# Fitting a nanobody to a WIYLD domain

A binder for a helical surface has to satisfy greasy and polar groups that lie side by side. This site mixes leucine, phenylalanine, methionine and valine with glutamates, a histidine, a glutamine and exposed backbone. The problem is to cover the hydrophobic parts without depriving the polar ones of partners.

The target is a WIYLD domain-containing protein from the 50 kb inversion clade, and the sequence used may be just one domain of it.

Target sequence: MAPNPRVTNAYNAMRTLGISDDEVRPVLKRLLKVYGNSWELIEEDNYQTLVHAYFESMEYQVSTNFFYLSIYTSI

Starting nanobody: EVQLQASGGGLVQAGGSLRLSCAASRSIDGVYYNGWYRQAPGKQRELVASITNFGKINYPDSVKGRFAISRDNAENTVYLQMNSLKPEDTAVYYCNTYTRSRRNFWGQGTQVTVSS

Co-folded model of the target and the binder:
């Protein structure tokens, strides 16, 4: 499948922060589903929504892992 | 209004070291990301180091093993330790902070010049 230029542009924007395509892909897929494939909301303000969604997802993953580790080690 | 002040640049011989500092004028709530970028004349700005509030650190291959980013939250300061400097590291270095509230702060830059 040929790459969508909008996907490539989103990956390039995230690379300027040192965030790899593999890290971005699930976040971008989720946002496209949430926004009904509306790229304009993702592309607005230099991809601010995508950047913010990435850090939110990482924040959630860290909190969840810490929570499970805390339960496991206190039993 | 938060301002970032980048400092610690200067002239150094190849093989030398410098430590850059990026001090915030006040505490910044909810920091997600700190980055150091550089821009040489006629070139695009490039990332040289980043650290997230979750401890994820990234370096491009051109500086990996030579540069180290660190953060001191108590001092509102981010550091870039630059070792084994090369003439191609000559650039203006900028620091950047991105926050949970979608605030994006940039320092004015500090010149690093590496002579051969």

Numbering is sequential along each chain and follows no antibody scheme. All structures here are computed, and each change in binding reflects how a structure prediction model rates that variant's interface, with nothing measured. Each design makes one substitution in the template, meaning the best design so far, and is compared with it.

## 1. N58L

The binder's Asn58, in CDR2, rests against Gly18 in a target loop. Replacing it with leucine is predicted to diminish binding sharply. The model cannot place this variant reliably, so its contacts are unknown. A branched aliphatic group may fit poorly against the exposed backbone around a glycine.

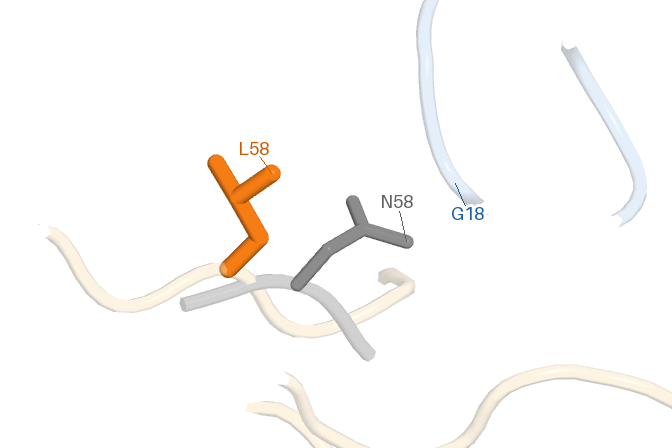
N58L near target Gly18, with the old side chain in gray, the new one in orange and target residues in blue. In every panel, a dashed line is a polar contact in that particular model; the description keeps to bonds found in a majority of the models.

## 2. R102Y

In CDR3, Arg102 lies against the target's His52. Tyrosine here is predicted to diminish binding, and no dependable structure emerges. Although a ring can stack with histidine, it may be a poor stand-in for arginine's flexible reach and positive charge.

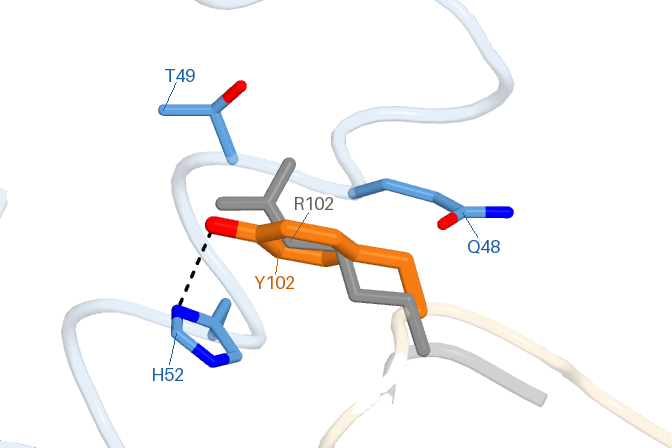
R102Y, shown with target Gln48, Thr49 and His52.

## 3. Y32Q

Tyr32 of CDR1 contacts the target's Phe55 and hydrogen-bonds to its Glu59. With glutamine, predicted binding diminishes, and the binder's position becomes uncertain. Glutamine can still donate a hydrogen bond, which suggests that the aromatic surface or the length of tyrosine is what it fails to replace.

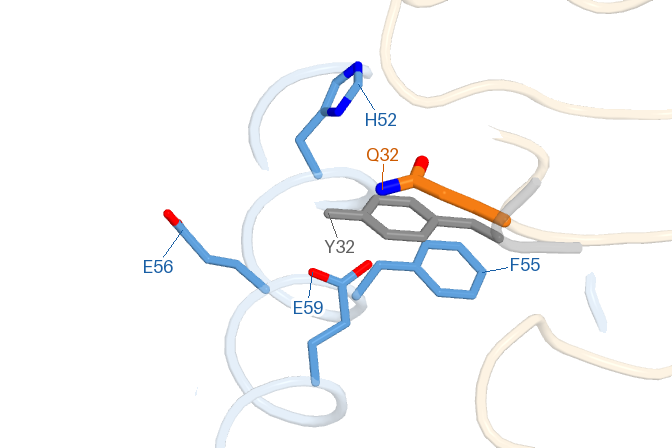
Y32Q beside target His52, Phe55, Glu56 and Glu59.

## 4. S50F

Ser50, in CDR2, only grazes the target's Leu17. The model expects phenylalanine to diminish binding and offers no trustworthy arrangement of the complex. A nearby leucine does not guarantee room for a ring, and crowding is a possible cause.

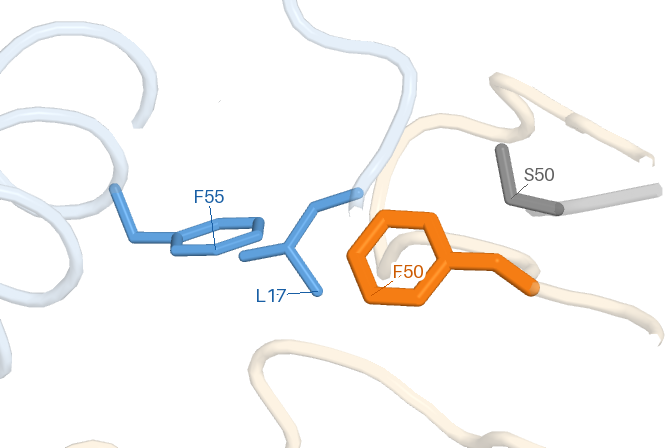
S50F with target Leu17 and Phe55.

## 5. T52S

The binder's Thr52, also in CDR2, sits against target Phe55. Serine, which lacks threonine's methyl group, is predicted to leave binding about the same. Ser52 makes only glancing contact with Phe55, so the methyl seems to add little. The template keeps threonine.

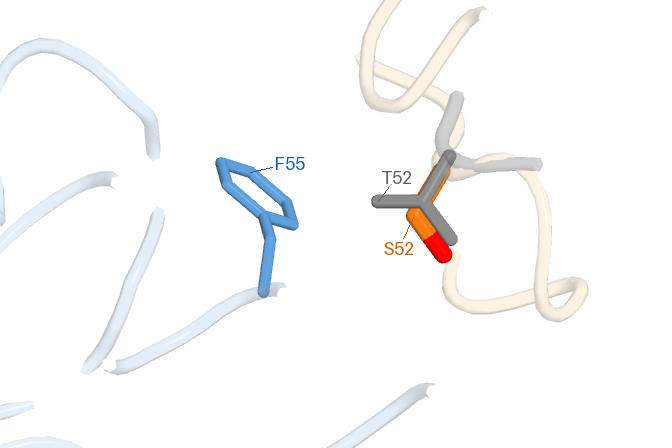
T52S next to target Phe55.

## 6. R102G

Glycine removes the whole Arg102 side chain that lies against target His52. This substitution is predicted to diminish binding. No reliable structure is available to explain it, but both the missing contact and a floppier CDR3 could contribute.

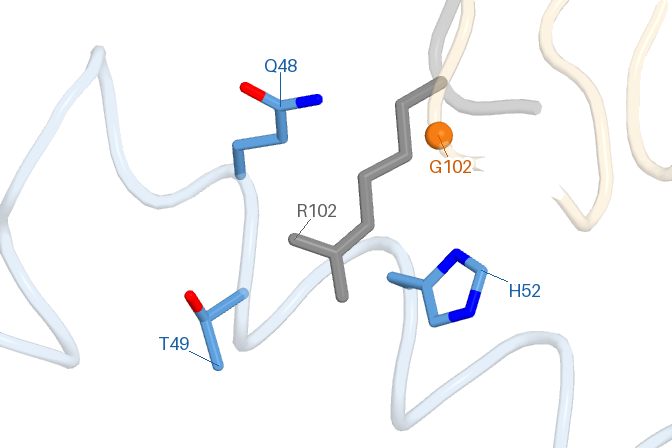
R102G near target Gln48, Thr49 and His52.

## 7. Y33R

Tyr33 in CDR1 touches the target's Leu17 and Phe55 and hydrogen-bonds to the backbone of Leu17. Arginine is predicted to diminish binding greatly, leaving the model unsure where the binder sits. The likely difficulty is that a charged group, costly to strip of water, replaces a ring next to hydrophobic side chains.

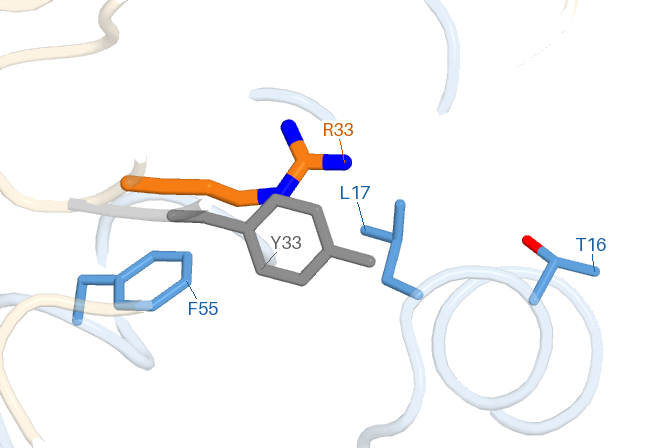
Y33R with target Thr16, Leu17 and Phe55.

## 8. S50Y

Tyrosine now replaces Ser50, which just brushes target Leu17. Predicted binding diminishes steeply, and the complex has no well-defined structure. Tyrosine retains a hydroxyl but holds it at the far end of a ring. Together with the phenylalanine result, this suggests that space is limited.

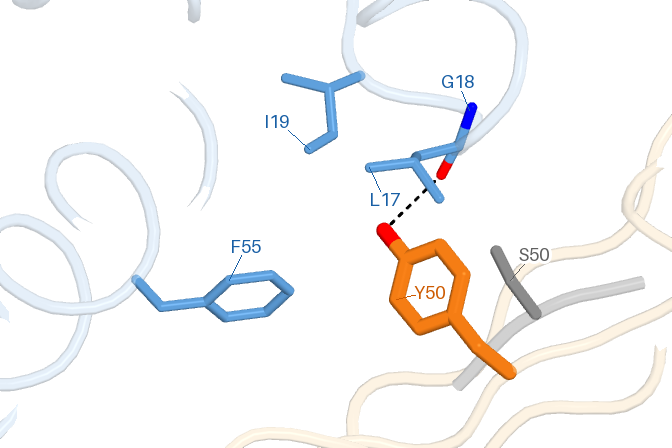
S50Y among target Leu17, Gly18, Ile19 and Phe55.

## 9. S50G

Glycine at the same position takes away the small side chain that skims target Leu17. It is predicted to diminish binding severely, again without a credible structure. Crowding cannot explain this loss. Serine appears to supply something of its own, perhaps a well-placed hydroxyl or a steadier backbone.

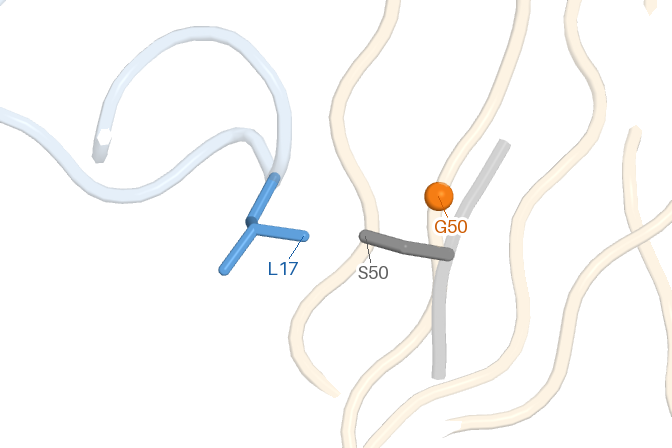
S50G beside target Leu17.

## 10. R102Q

Glutamine is a shorter, neutral but still polar replacement for Arg102, the neighbor of target His52. The substitution is predicted to diminish binding, and its contacts cannot be read with confidence. Since tyrosine, glycine and glutamine all fall short, the position probably benefits from arginine's charge, reach or both.

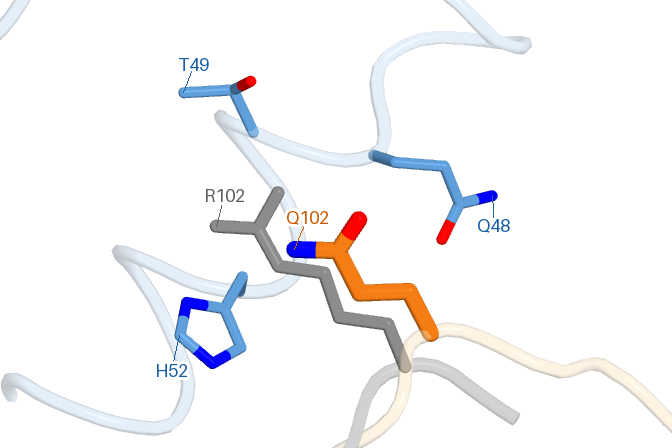
R102Q with target Gln48, Thr49 and His52.

## 11. N58F

Phenylalanine replaces Asn58 where it meets target Gly18. This is predicted to boost binding, and the design becomes the template.

Phe58 still lies against Gly18. Elsewhere, the binder's Ser50 gains a hydrogen bond to the target backbone at Leu17, and its Lys56 gains one at Gly18. Given the leucine result, hydrophobicity alone is an unlikely explanation. A flat ring may lie better along the backbone and help seat the rest of CDR2.

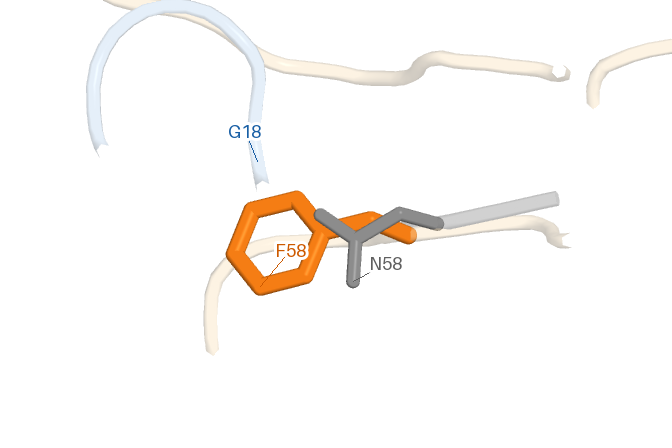
N58F next to target Gly18.

## 12. N34D

Asn34, in CDR1, has no persistent contact with the target. Aspartate keeps nearly the same shape and adds a negative charge. The model predicts a boost in binding, so N34D joins N58F in the template.

Asp34 also stays clear of the target, but the interface rearranges. The binder's Tyr32 meets His52, its Thr52 meets Leu17, and its Ser50 hydrogen-bonds to the backbone of Thr16. Meanwhile Tyr32 loses its hydrogen bond to Glu59, and Tyr33 and framework Tyr37 lose theirs to the backbone of Leu17 and Thr16, respectively. The effect seems indirect, and these contacts do not reveal why the exchange is favorable.

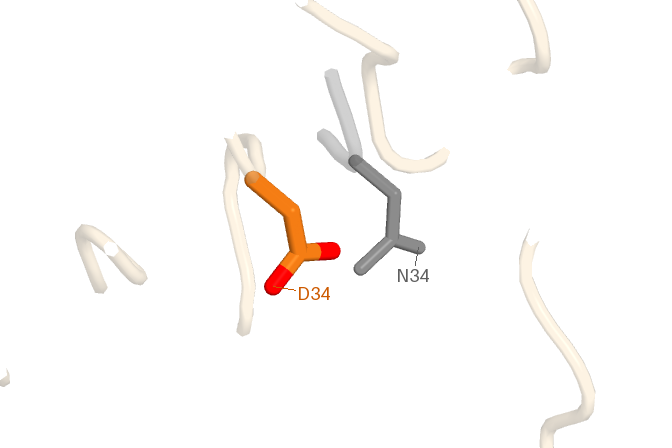
N34D, with no target residue close enough to be drawn.

## 13. N53D

Asn53 of CDR2 leans on the target's Phe55. Here the change to aspartate is predicted to diminish binding drastically, and the model finds no convincing placement. A carboxylate is probably unwelcome beside that hydrophobic ring and near the target's Glu59. The same chemical change can thus have opposite effects in different surroundings.

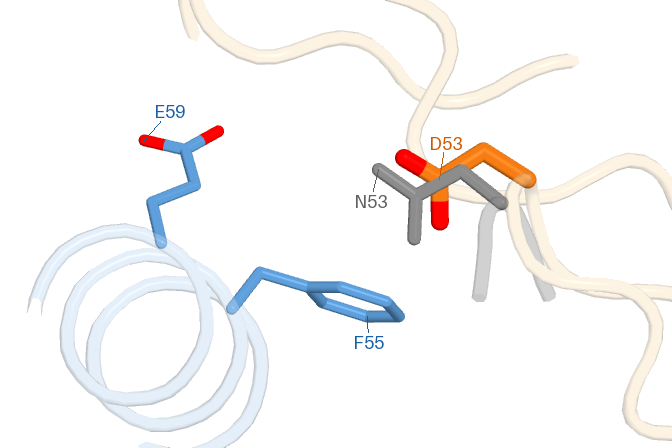
N53D near target Phe55 and Glu59.

## 14. N53S

Serine puts a smaller, neutral side chain where Asn53 meets target Phe55. It is predicted to boost binding and is carried forward with N34D and N58F.

Ser53 hardly reaches Phe55, and the binder's Tyr33 loses its contact with that ring. These losses do not explain the gain. One possibility is that serine relieves crowding without introducing aspartate's charge.

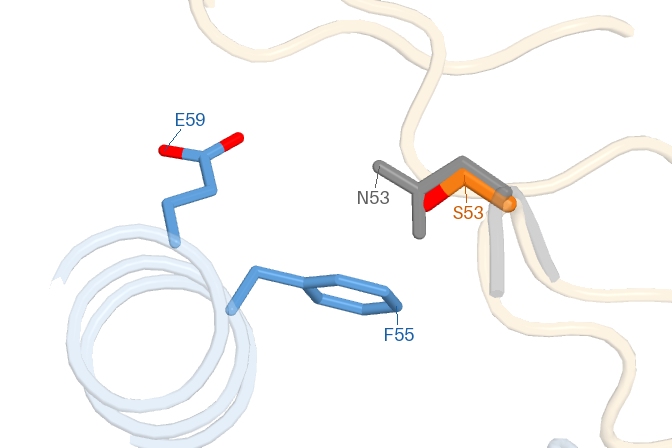
N53S with target Phe55 and Glu59.

## 15. R102Q

In the current template, Arg102 both contacts target His52 and hydrogen-bonds to Gln48. Glutamine in this setting is predicted to diminish binding strongly. Gln102 keeps the His52 contact but makes no bond to Gln48. Touching the histidine is apparently not enough, and arginine's long, charged hydrogen-bond donor may matter more in this template than in the starting design.

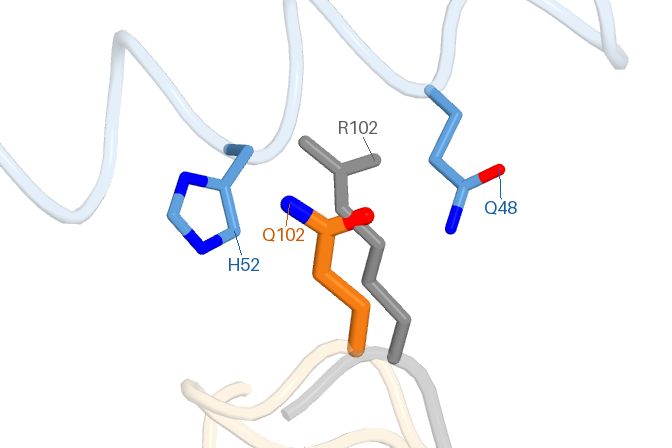
R102Q beside target Gln48 and His52.

## 16. F58N

By now Phe58 lies along the target's Arg15, Thr16 and Leu17. Restoring the original asparagine is predicted to diminish binding by a wide margin.

Asn58 hydrogen-bonds to the backbone of Thr16 and touches Leu17 and Gly18. The binder's Tyr32 regains its bond to Glu59, and its Tyr33 returns to Phe55. However, its Thr52 leaves Leu17, Lys56 no longer rests on Gly18, and Tyr98 no longer rests on His52. The ring seems to support a better overall fit, for which the added hydrogen bonds do not compensate.

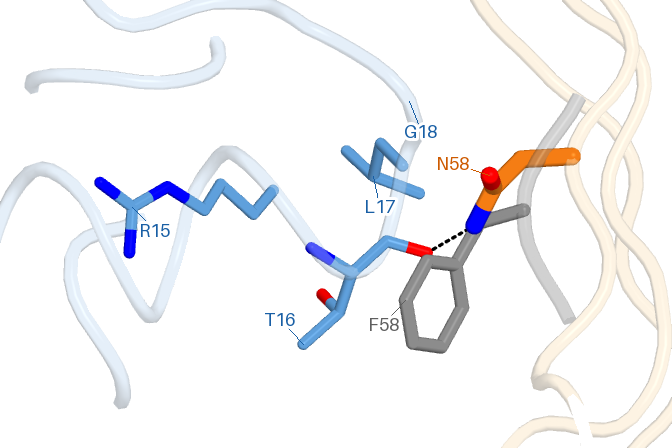
F58N along target Arg15, Thr16, Leu17 and Gly18.

## 17. F58W

Tryptophan enlarges the ring with which Phe58 covers target Arg15, Thr16 and Leu17. Predicted binding is essentially unchanged, and phenylalanine stays. Trp58 contacts Arg15 and Thr16 and hydrogen-bonds to the backbone of Arg15, but gives up Leu17. An aromatic face appears to be the useful feature, with no net benefit from extra size.

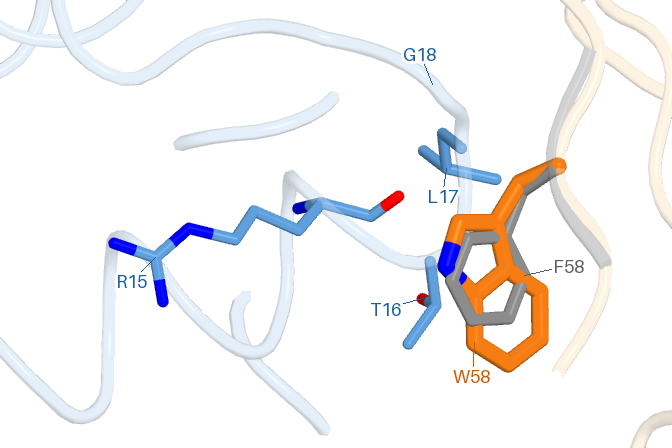
F58W with target Arg15, Thr16, Leu17 and Gly18.

## 18. Y98K

Tyr98 in CDR3 rests against the target's Gln48 and His52 and hydrogen-bonds to both. Lysine is predicted to diminish binding substantially, so the template is retained.

Lys98 abandons both partners and touches Leu17. The binder's Tyr33, Tyr37 and Leu47 recover contacts from the starting design, while Ser50 loses its bond to Thr16, Thr52 leaves Leu17 and Lys56 no longer rests on Gly18. Tyrosine's rigid ring and hydroxyl probably fix the binder's position in a way a flexible amine cannot.

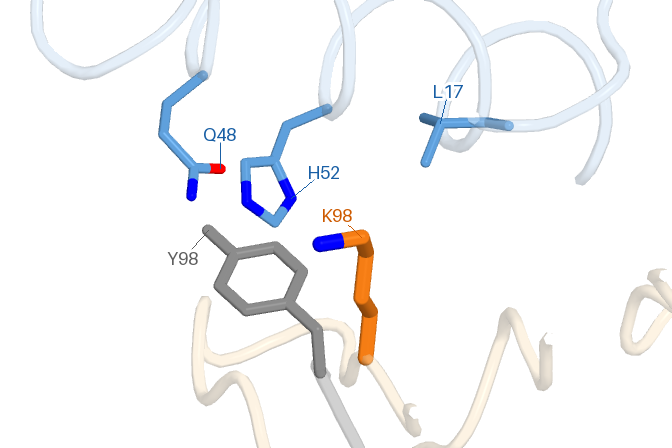
Y98K among target Leu17, Gln48 and His52.

## The resulting nanobody

The best design is number 14, which carries N34D, N53S and N58F. It is predicted to bind far better than the starting nanobody, although confidence in its modelled interface is only moderate.

Final sequence: EVQLQASGGGLVQAGGSLRLSCAASRSIDGVYYDGWYRQAPGKQRELVASITSFGKIFYPDSVKGRFAISRDNAENTVYLQMNSLKPEDTAVYYCNTYTRSRRNFWGQGTQVTVSS

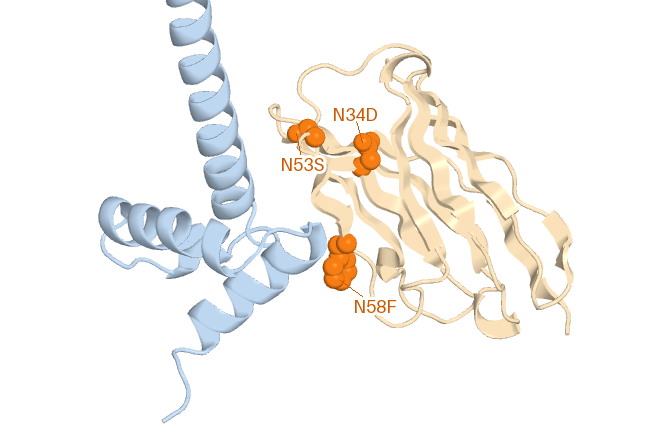
The whole final complex, with the target in pale blue, the binder in pale orange and the side chains that differ from the start as orange spheres.

## What this target wants from a binder

Along the target's Arg15 to Gly18, the predictions favor an aromatic residue at binder position 58, either phenylalanine or tryptophan, over asparagine or leucine. They also favor serine at 50, which hydrogen-bonds to the backbone of Thr16. Both large rings and glycine are best avoided there.

Around the target's Leu17 and Phe55, the predictions favor uncharged side chains: tyrosine at binder positions 32 and 33, threonine or serine at 52, and serine at 53. Glutamine at 32, arginine at 33 and aspartate at 53 are disfavored. Aspartate is preferred at 34, apparently through an indirect effect.

At the target's Gln48 and His52, the predictions favor the binder's Tyr98 and Arg102, which combine close contact with hydrogen bonding. Every replacement tried at these positions is predicted to diminish binding.

The binder's Phe54 covers target Phe55, Met58, Glu59 and Val62, its Leu47 touches Thr16, and its Lys56 and Arg100 form salt bridges with Glu23 and Glu59, respectively. These positions remain untested, so their importance is inferred only from the modelled structure.